Q: What is the target?

A: The bacterial toxin RelG. The site is a patch of strands and nearby loops, mixing hydrophobic and charged side chains. All structures and binding effects here are computed, not measured.

Q: Here is the target: MTRKVILSRAVDRWLRKADARVARNIRDAIRWIAAAENPRVKGKALTGNLAGLWRYRVGDYRIVCRLDDAELMVLVLRVEHRSNVYRASRNQDSS

The starting binder is a nanobody, numbered sequentially along its chain: QWQLVESGGGLVQAGGSLRLSCTASGFTVSDALIGWYRQTAGNEREWVAFISWNGTTGYADSVKGRFTISRDNAKNTVYLQMNSLKPEDTAVYYCAARPDDDDDLVRFRRYWGQGTPVTVSS

The predicted pose of the binder on its target:
């Protein structure tokens, strides 16, 4: 069963401005997460005050999303380059 | 301070209709993922419908074709139009929000209203 994909407005804007190859790779990963029977097998659960969120690696980028099983929804909250993770997630434990 | 206030619940006969309202304060409904949930005594809350900031909607199978979620941005309100009501739709209905713009993890948290009871009699 394919999940509905909801992009945060920040992610939507980011994808529209990103290099075309990078944007395609990120969209392909999101498509996989939405279609996978168990998307959690390839992601890493976040902890602490980010509990309930999942992180996925796509090349030098990270996707942070929420998987709402009851709603059949994936909410894509952030896409960040690995080198910028500290600034965007300072109150997170490991992204 | 974020608040959600549901209204529009009441008693209705089977086959009838009700429209529930969820009015937000402290944030703009078009900047949030809004959902409707319902709860019967002794059970967990059950998801009913959502509407996202870009207008994407989704419905639980039990309500598809009978319920419609919509949004009026001028009134900062989300509606649940409930048609062809059945006794099994009897529940307390809650709206919930995940607002998009909050540095303090609001984007990752879900905020609940206080609920509005709906009774569908046969």
């Amino acid at each position: 069963m394919t999940r509905k994909v909801i992009l945060s407005r920040a992610v939507d804007r980011w994808l529209r401005k990103a290099d075309a190859r990078v944007a395609r790779n990120i969209r392909d990963a999101i498509r996989w997460i939405a279609a996978a029977e168990n998307p959690r097998v390839k992601g890493k659960a976040l902890t602490g005050n980010l509990a309930g969120l999942w992180r996925y690696r796509v090349g030098d980028y990270r996707i942070v999303c929420r998987l709402d099983d009851a709603e059949l929804m994936v909410l894509v909250l952030r896409v960040e380059h690995r080198s910028n993770v500290y600034r965007a997630s300072r109150n997170q434990d490991s992204s | 301070q974020w608040q959600l206030v549901e209204s529009g619940g009441g008693l209705v006969q089977a086959g009838g209709s009700l429209r529930l309202s969820c009015t937000a304060s402290g944030f703009t409904v078009s900047d949030a993922l809004i959902g409707w949930y319902r709860q019967t005594a002794g059970n967990e809350r059950e998801w009913v419908a959502f509407i996202s900031w870009n207008g994407t909607t989704g419905y639980a199978d039990s309500v598809k074709g009978r319920f419609t979620i919509s949004r009026d941005n001028a009134k900062n309100t989300v509606y649940l139009q409930m048609n062809s009501l059945k006794p099994e739709d009897t529940a307390v209905y809650y709206c919930a929000a995940r607002p998009d713009d909050d540095d303090d993890l609001v984007r990752f948290r879900r905020y609940w209203g206080q609920g509005t009871p709906v009774t569908v009699s046969s």

Is W to D at position 53, in CDR2, a downgrade?

A: W53 rests against target I6, L7, S8 and L75 and hydrogen-bonds to L7's backbone. Yes, a severe downgrade is predicted, with no reliable binding pose. A small, charged aspartate probably cannot cover this largely hydrophobic patch.

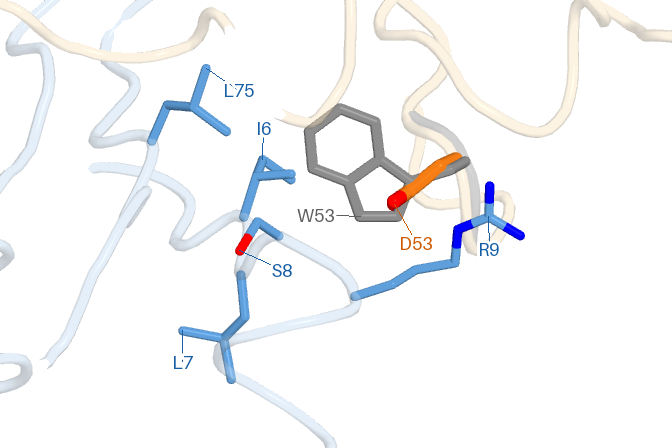
W to D at position 53, with the old side chain gray, the new one orange, and target I6, L7, S8, R9 and L75 blue. In every panel, a dashed line is a polar contact in that particular model; a bond that most other predictions lack is treated as absent in the text.

Q: Can I order F to G at position 50 without losing binding?

A: F50, in CDR2, touches target K4, I6 and M73. No, predicted binding drops sharply. No clear pose emerges, and removing the ring probably leaves a hollow.

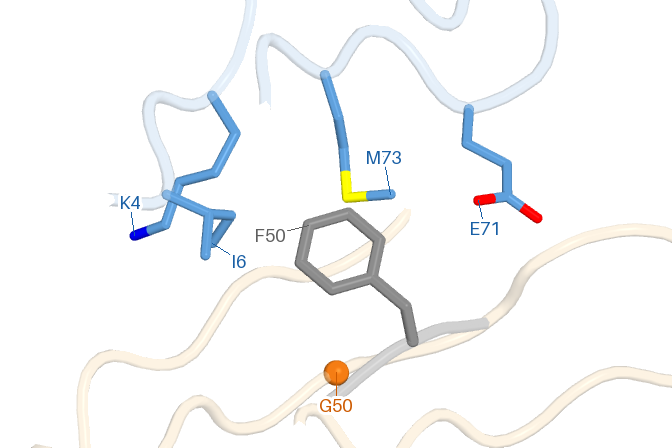
F to G at position 50, beside target K4, I6, E71 and M73.

Q: Does R to E at position 98 make a stronger partner?

A: R98, in CDR3, forms a salt bridge with target D68 but sits near the like-charged R66. No, a far weaker one is predicted. The pose is uncertain, but glutamate may repel D68.

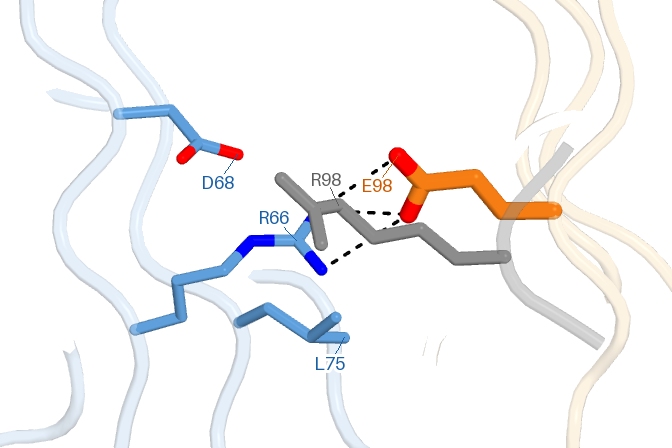
R to E at position 98, near target R66, D68 and L75.

Q: What is the net effect of F to G at position 50 with D to P at position 100?

A: F50 covers target K4, I6 and M73, while D100 in CDR3 pairs with target R9. A large net loss is predicted, without a settled pose. The glycine is damaging alone, so proline's share is unknown.

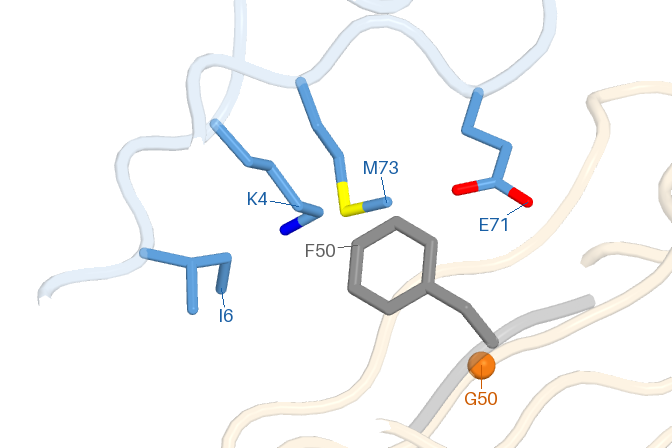
F to G at position 50, with target K4, I6, E71 and M73.

Q: Does F to I at position 50 keep, gain or lose binding?

A: This replaces the same ring against target K4, I6 and M73. The variant is expected to lose binding. I50 reaches only M73 and the pose shifts, taking binder L33 off M73 and binder W53 off I6 and L75. Hydrophobicity alone seems insufficient without the ring's shape.

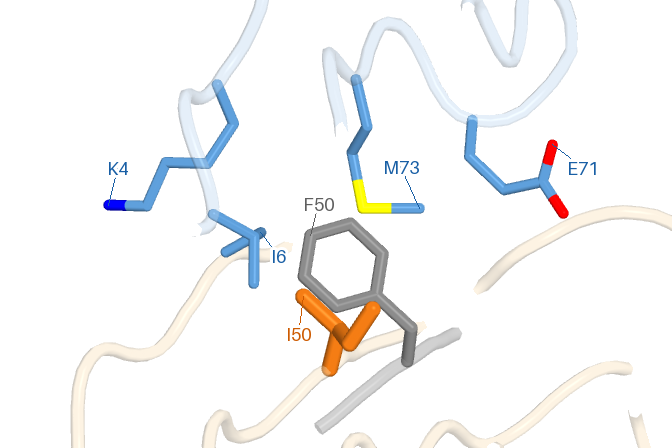
F to I at position 50, facing target K4, I6, E71 and M73.

Q: What would S to F at position 52 with R to Y at position 107 do to binding?

A: S52 in CDR2 touches target I6, while R107 in CDR3 has no steady partner. Predicted binding weakens greatly, leaving no dependable pose. Phenylalanine may crowd I6, but neither replacement is isolated.

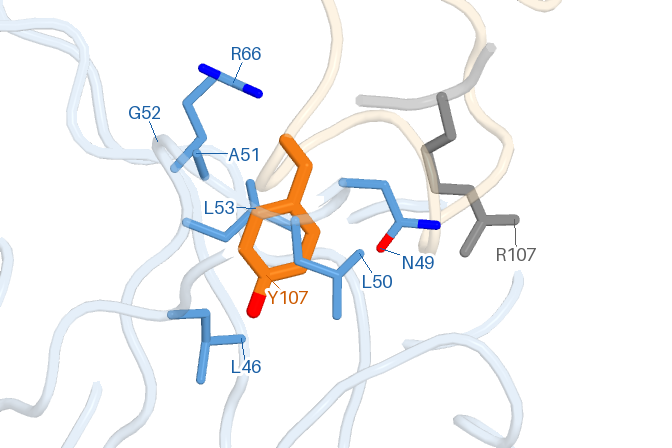
R to Y at position 107, near target N49, L50, L53 and R66.

Q: Is F to Y at position 50 with R to S at position 98 a downgrade?

A: F50 meets target K4, I6 and M73, and R98 pairs with target D68. Yes, a steep one in the predictions, with the pose unresolved. A buried hydroxyl, a lost salt bridge or both could be responsible.

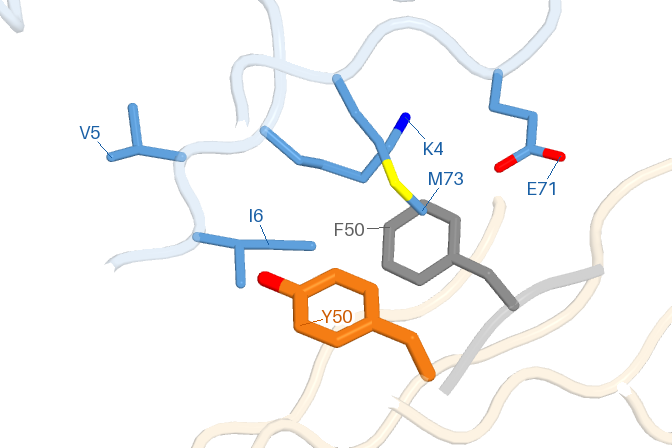
F to Y at position 50, among target K4, V5, I6, E71 and M73.

Q: Can I safely order R to N at position 98?

A: That removes the positive charge near target D68 and R66. No, binding is expected to fall heavily, and no pose is convincing. Since a neutral residue suffers as well as an acidic one, arginine's charge or reach probably matters.

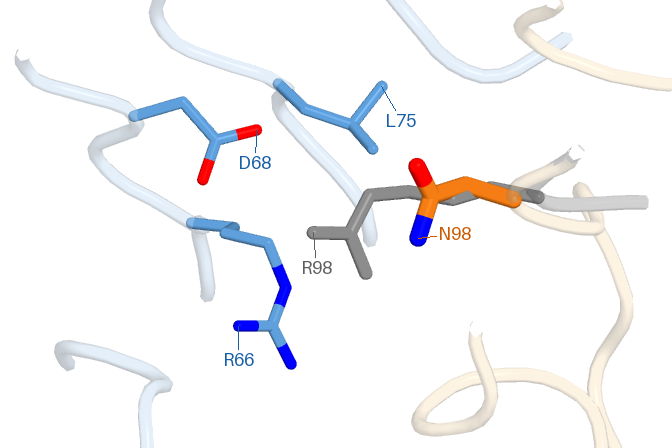
R to N at position 98, beside target R66, D68 and L75.

Q: Does W to L at position 53 give RelG a stronger partner?

A: The tryptophan spans target I6, L7, S8 and L75. No, the modelled partner is much weaker and cannot be placed reliably. Leucine is hydrophobic, but probably suffers from lacking the broad ring and its hydrogen-bond donor.

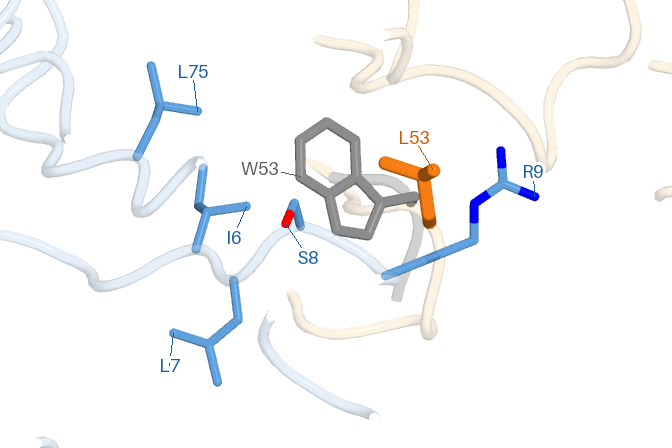
W to L at position 53, against target I6, L7, S8, R9 and L75.

Q: What is the net effect of F to N at position 50 with W to M at position 53?

A: Both rings touch target I6, and between them also cover M73 and L75. A heavy net loss is computed, with no clear pose. Lost aromatic packing is a plausible cause, though the two effects cannot be separated.

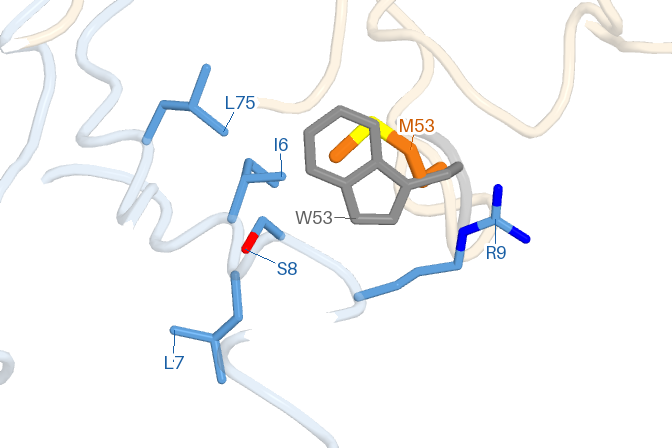
W to M at position 53, with target I6, L7, S8, R9 and L75.

Q: Does D to E at position 31 with R to E at position 107 keep, gain or lose binding?

A: D31, in CDR1, lies against target R9 in a salt bridge, while R107 has no lasting contact. A large loss is expected, and the pose is uncertain. Either the longer acid or the charge reversal could be to blame.

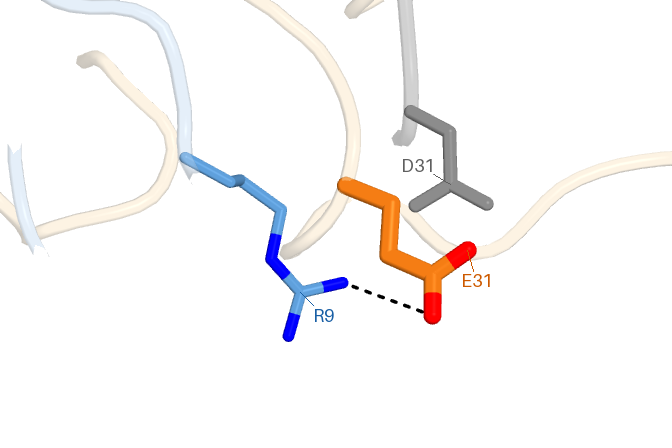
D to E at position 31, beside target R9.

Q: What would R to K at position 107 do to binding?

A: R107 holds no target residue steadily. Probably nothing, by the predictions, so the starting design remains the current lead. Lysine also finds no steady partner, and it preserves the charge.

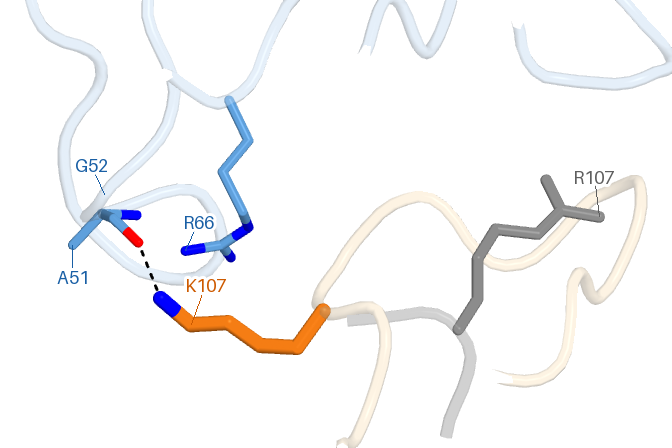
R to K at position 107, near target A51, G52 and R66.

Q: Is T to V at position 56 with D to E at position 102 a downgrade?

A: T56 in CDR2 touches target I6, while D102 in CDR3 has no stable contact. No, a large upgrade is predicted, and both replacements enter the current lead. V56 leans on target K4, and E102 forms a salt bridge with target R78 and a hydrogen bond with Q92. Binder L33 gains contact with target I6, and binder F108 with target R66. Glutamate's reach and valine's nonpolar surface may both help, but neither can be credited alone.

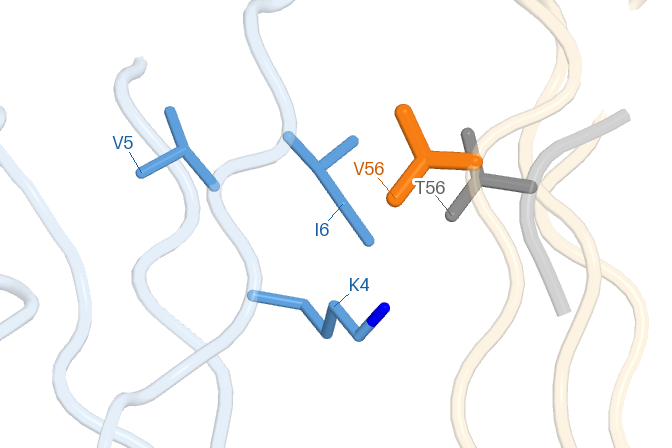
T to V at position 56, beside target K4, V5 and I6.

Q: Can I order W to Y at position 53 on this lead without losing binding?

A: W53 now covers target I6 through R9, plus L75. No, predicted binding drops steeply. Y53 hydrogen-bonds to the backbone of L7, S8 and R9, but leaves I6 and L75. The pose shifts, moving binder F108 from target R66 to L77 and pairing binder E102 with target R13. Extra polar contacts apparently cannot replace tryptophan's hydrophobic coverage.

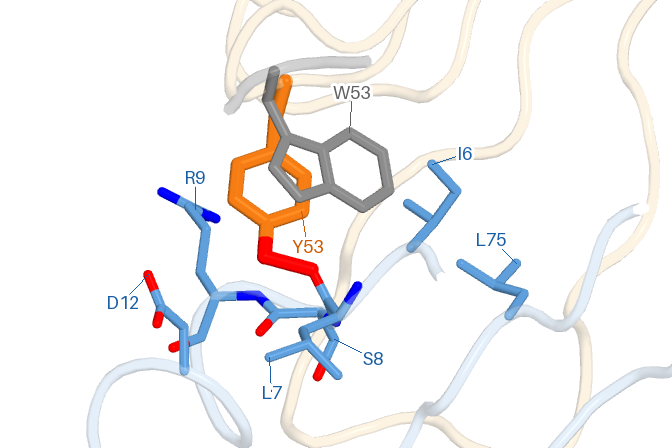
W to Y at position 53, with target I6, L7, S8, R9, D12 and L75.

Q: Does D to R at position 103 with V to A at position 106 make a stronger partner?

A: Both are in CDR3. D103 has no steady contact, while V106 touches target L53 and hydrogen-bonds through its backbone to target R66. No, an equivalent partner is predicted, so the current lead stands. A106 keeps L53 but loses the hydrogen bond, and R103 finds no regular partner.

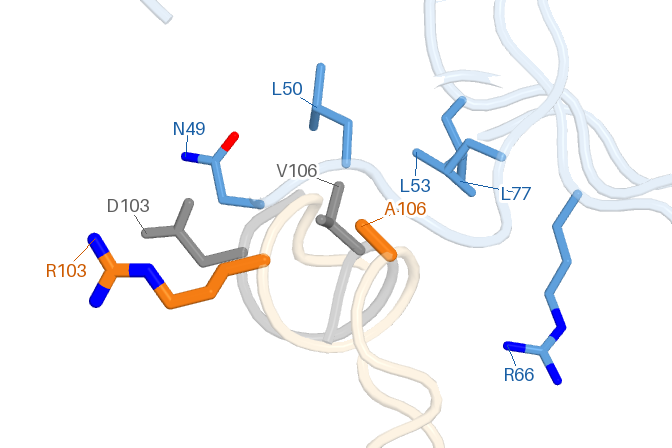
V to A at position 106 and D to R at position 103, with target N49, L50, L53, R66 and L77.

Q: What is the net effect of D to R at position 103 alone?

A: The aspartate has no consistent hold on RelG. A net gain is predicted, and this variant becomes the current lead. R103 has no steady contact either, so contacts do not explain the gain. The comparison suggests that alanine at position 106 cancels the benefit.

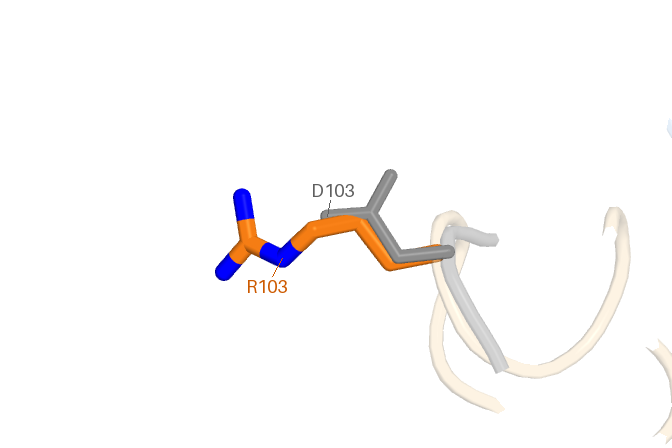
D to R at position 103, with no target residue close enough to draw.

Q: Which design is best overall?

A: The one with T to V at position 56, D to E at position 102 and D to R at position 103, predicted to bind far better than the start: QWQLVESGGGLVQAGGSLRLSCTASGFTVSDALIGWYRQTAGNEREWVAFISWNGVTGYADSVKGRFTISRDNAKNTVYLQMNSLKPEDTAVYYCAARPDDERDLVRFRRYWGQGTPVTVSS

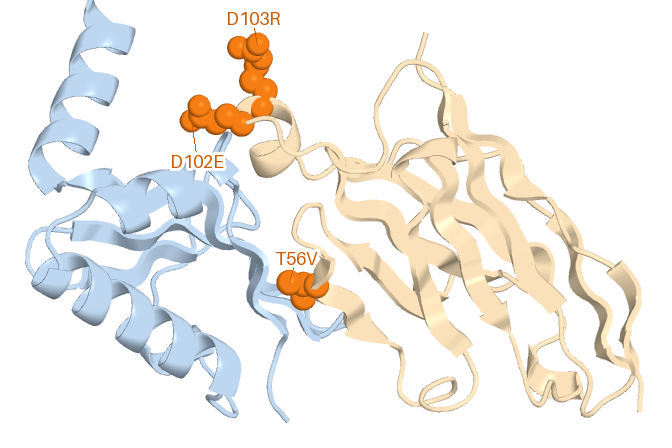
The final complex, with the target pale blue, the binder pale orange and the changed side chains as orange spheres.

Q: What does RelG want from a binder?

A: The predictions favor an aromatic core, with binder F50 and W53 covering target I6, M73 and L75. Around it they favor matched charges: binder D31 and D100 at target R9, binder E102 at target R78, and binder R98 and R110 by the target's acidic D68 and E71, both arginines pairing with E71 in the best design.

They also favor binder V56 together with E102, arginine at position 103 and valine at 106, while 107 tolerates lysine. They argue against shrinking either aromatic ring, trading its coverage for polar contacts, or removing the positive charge at position 98.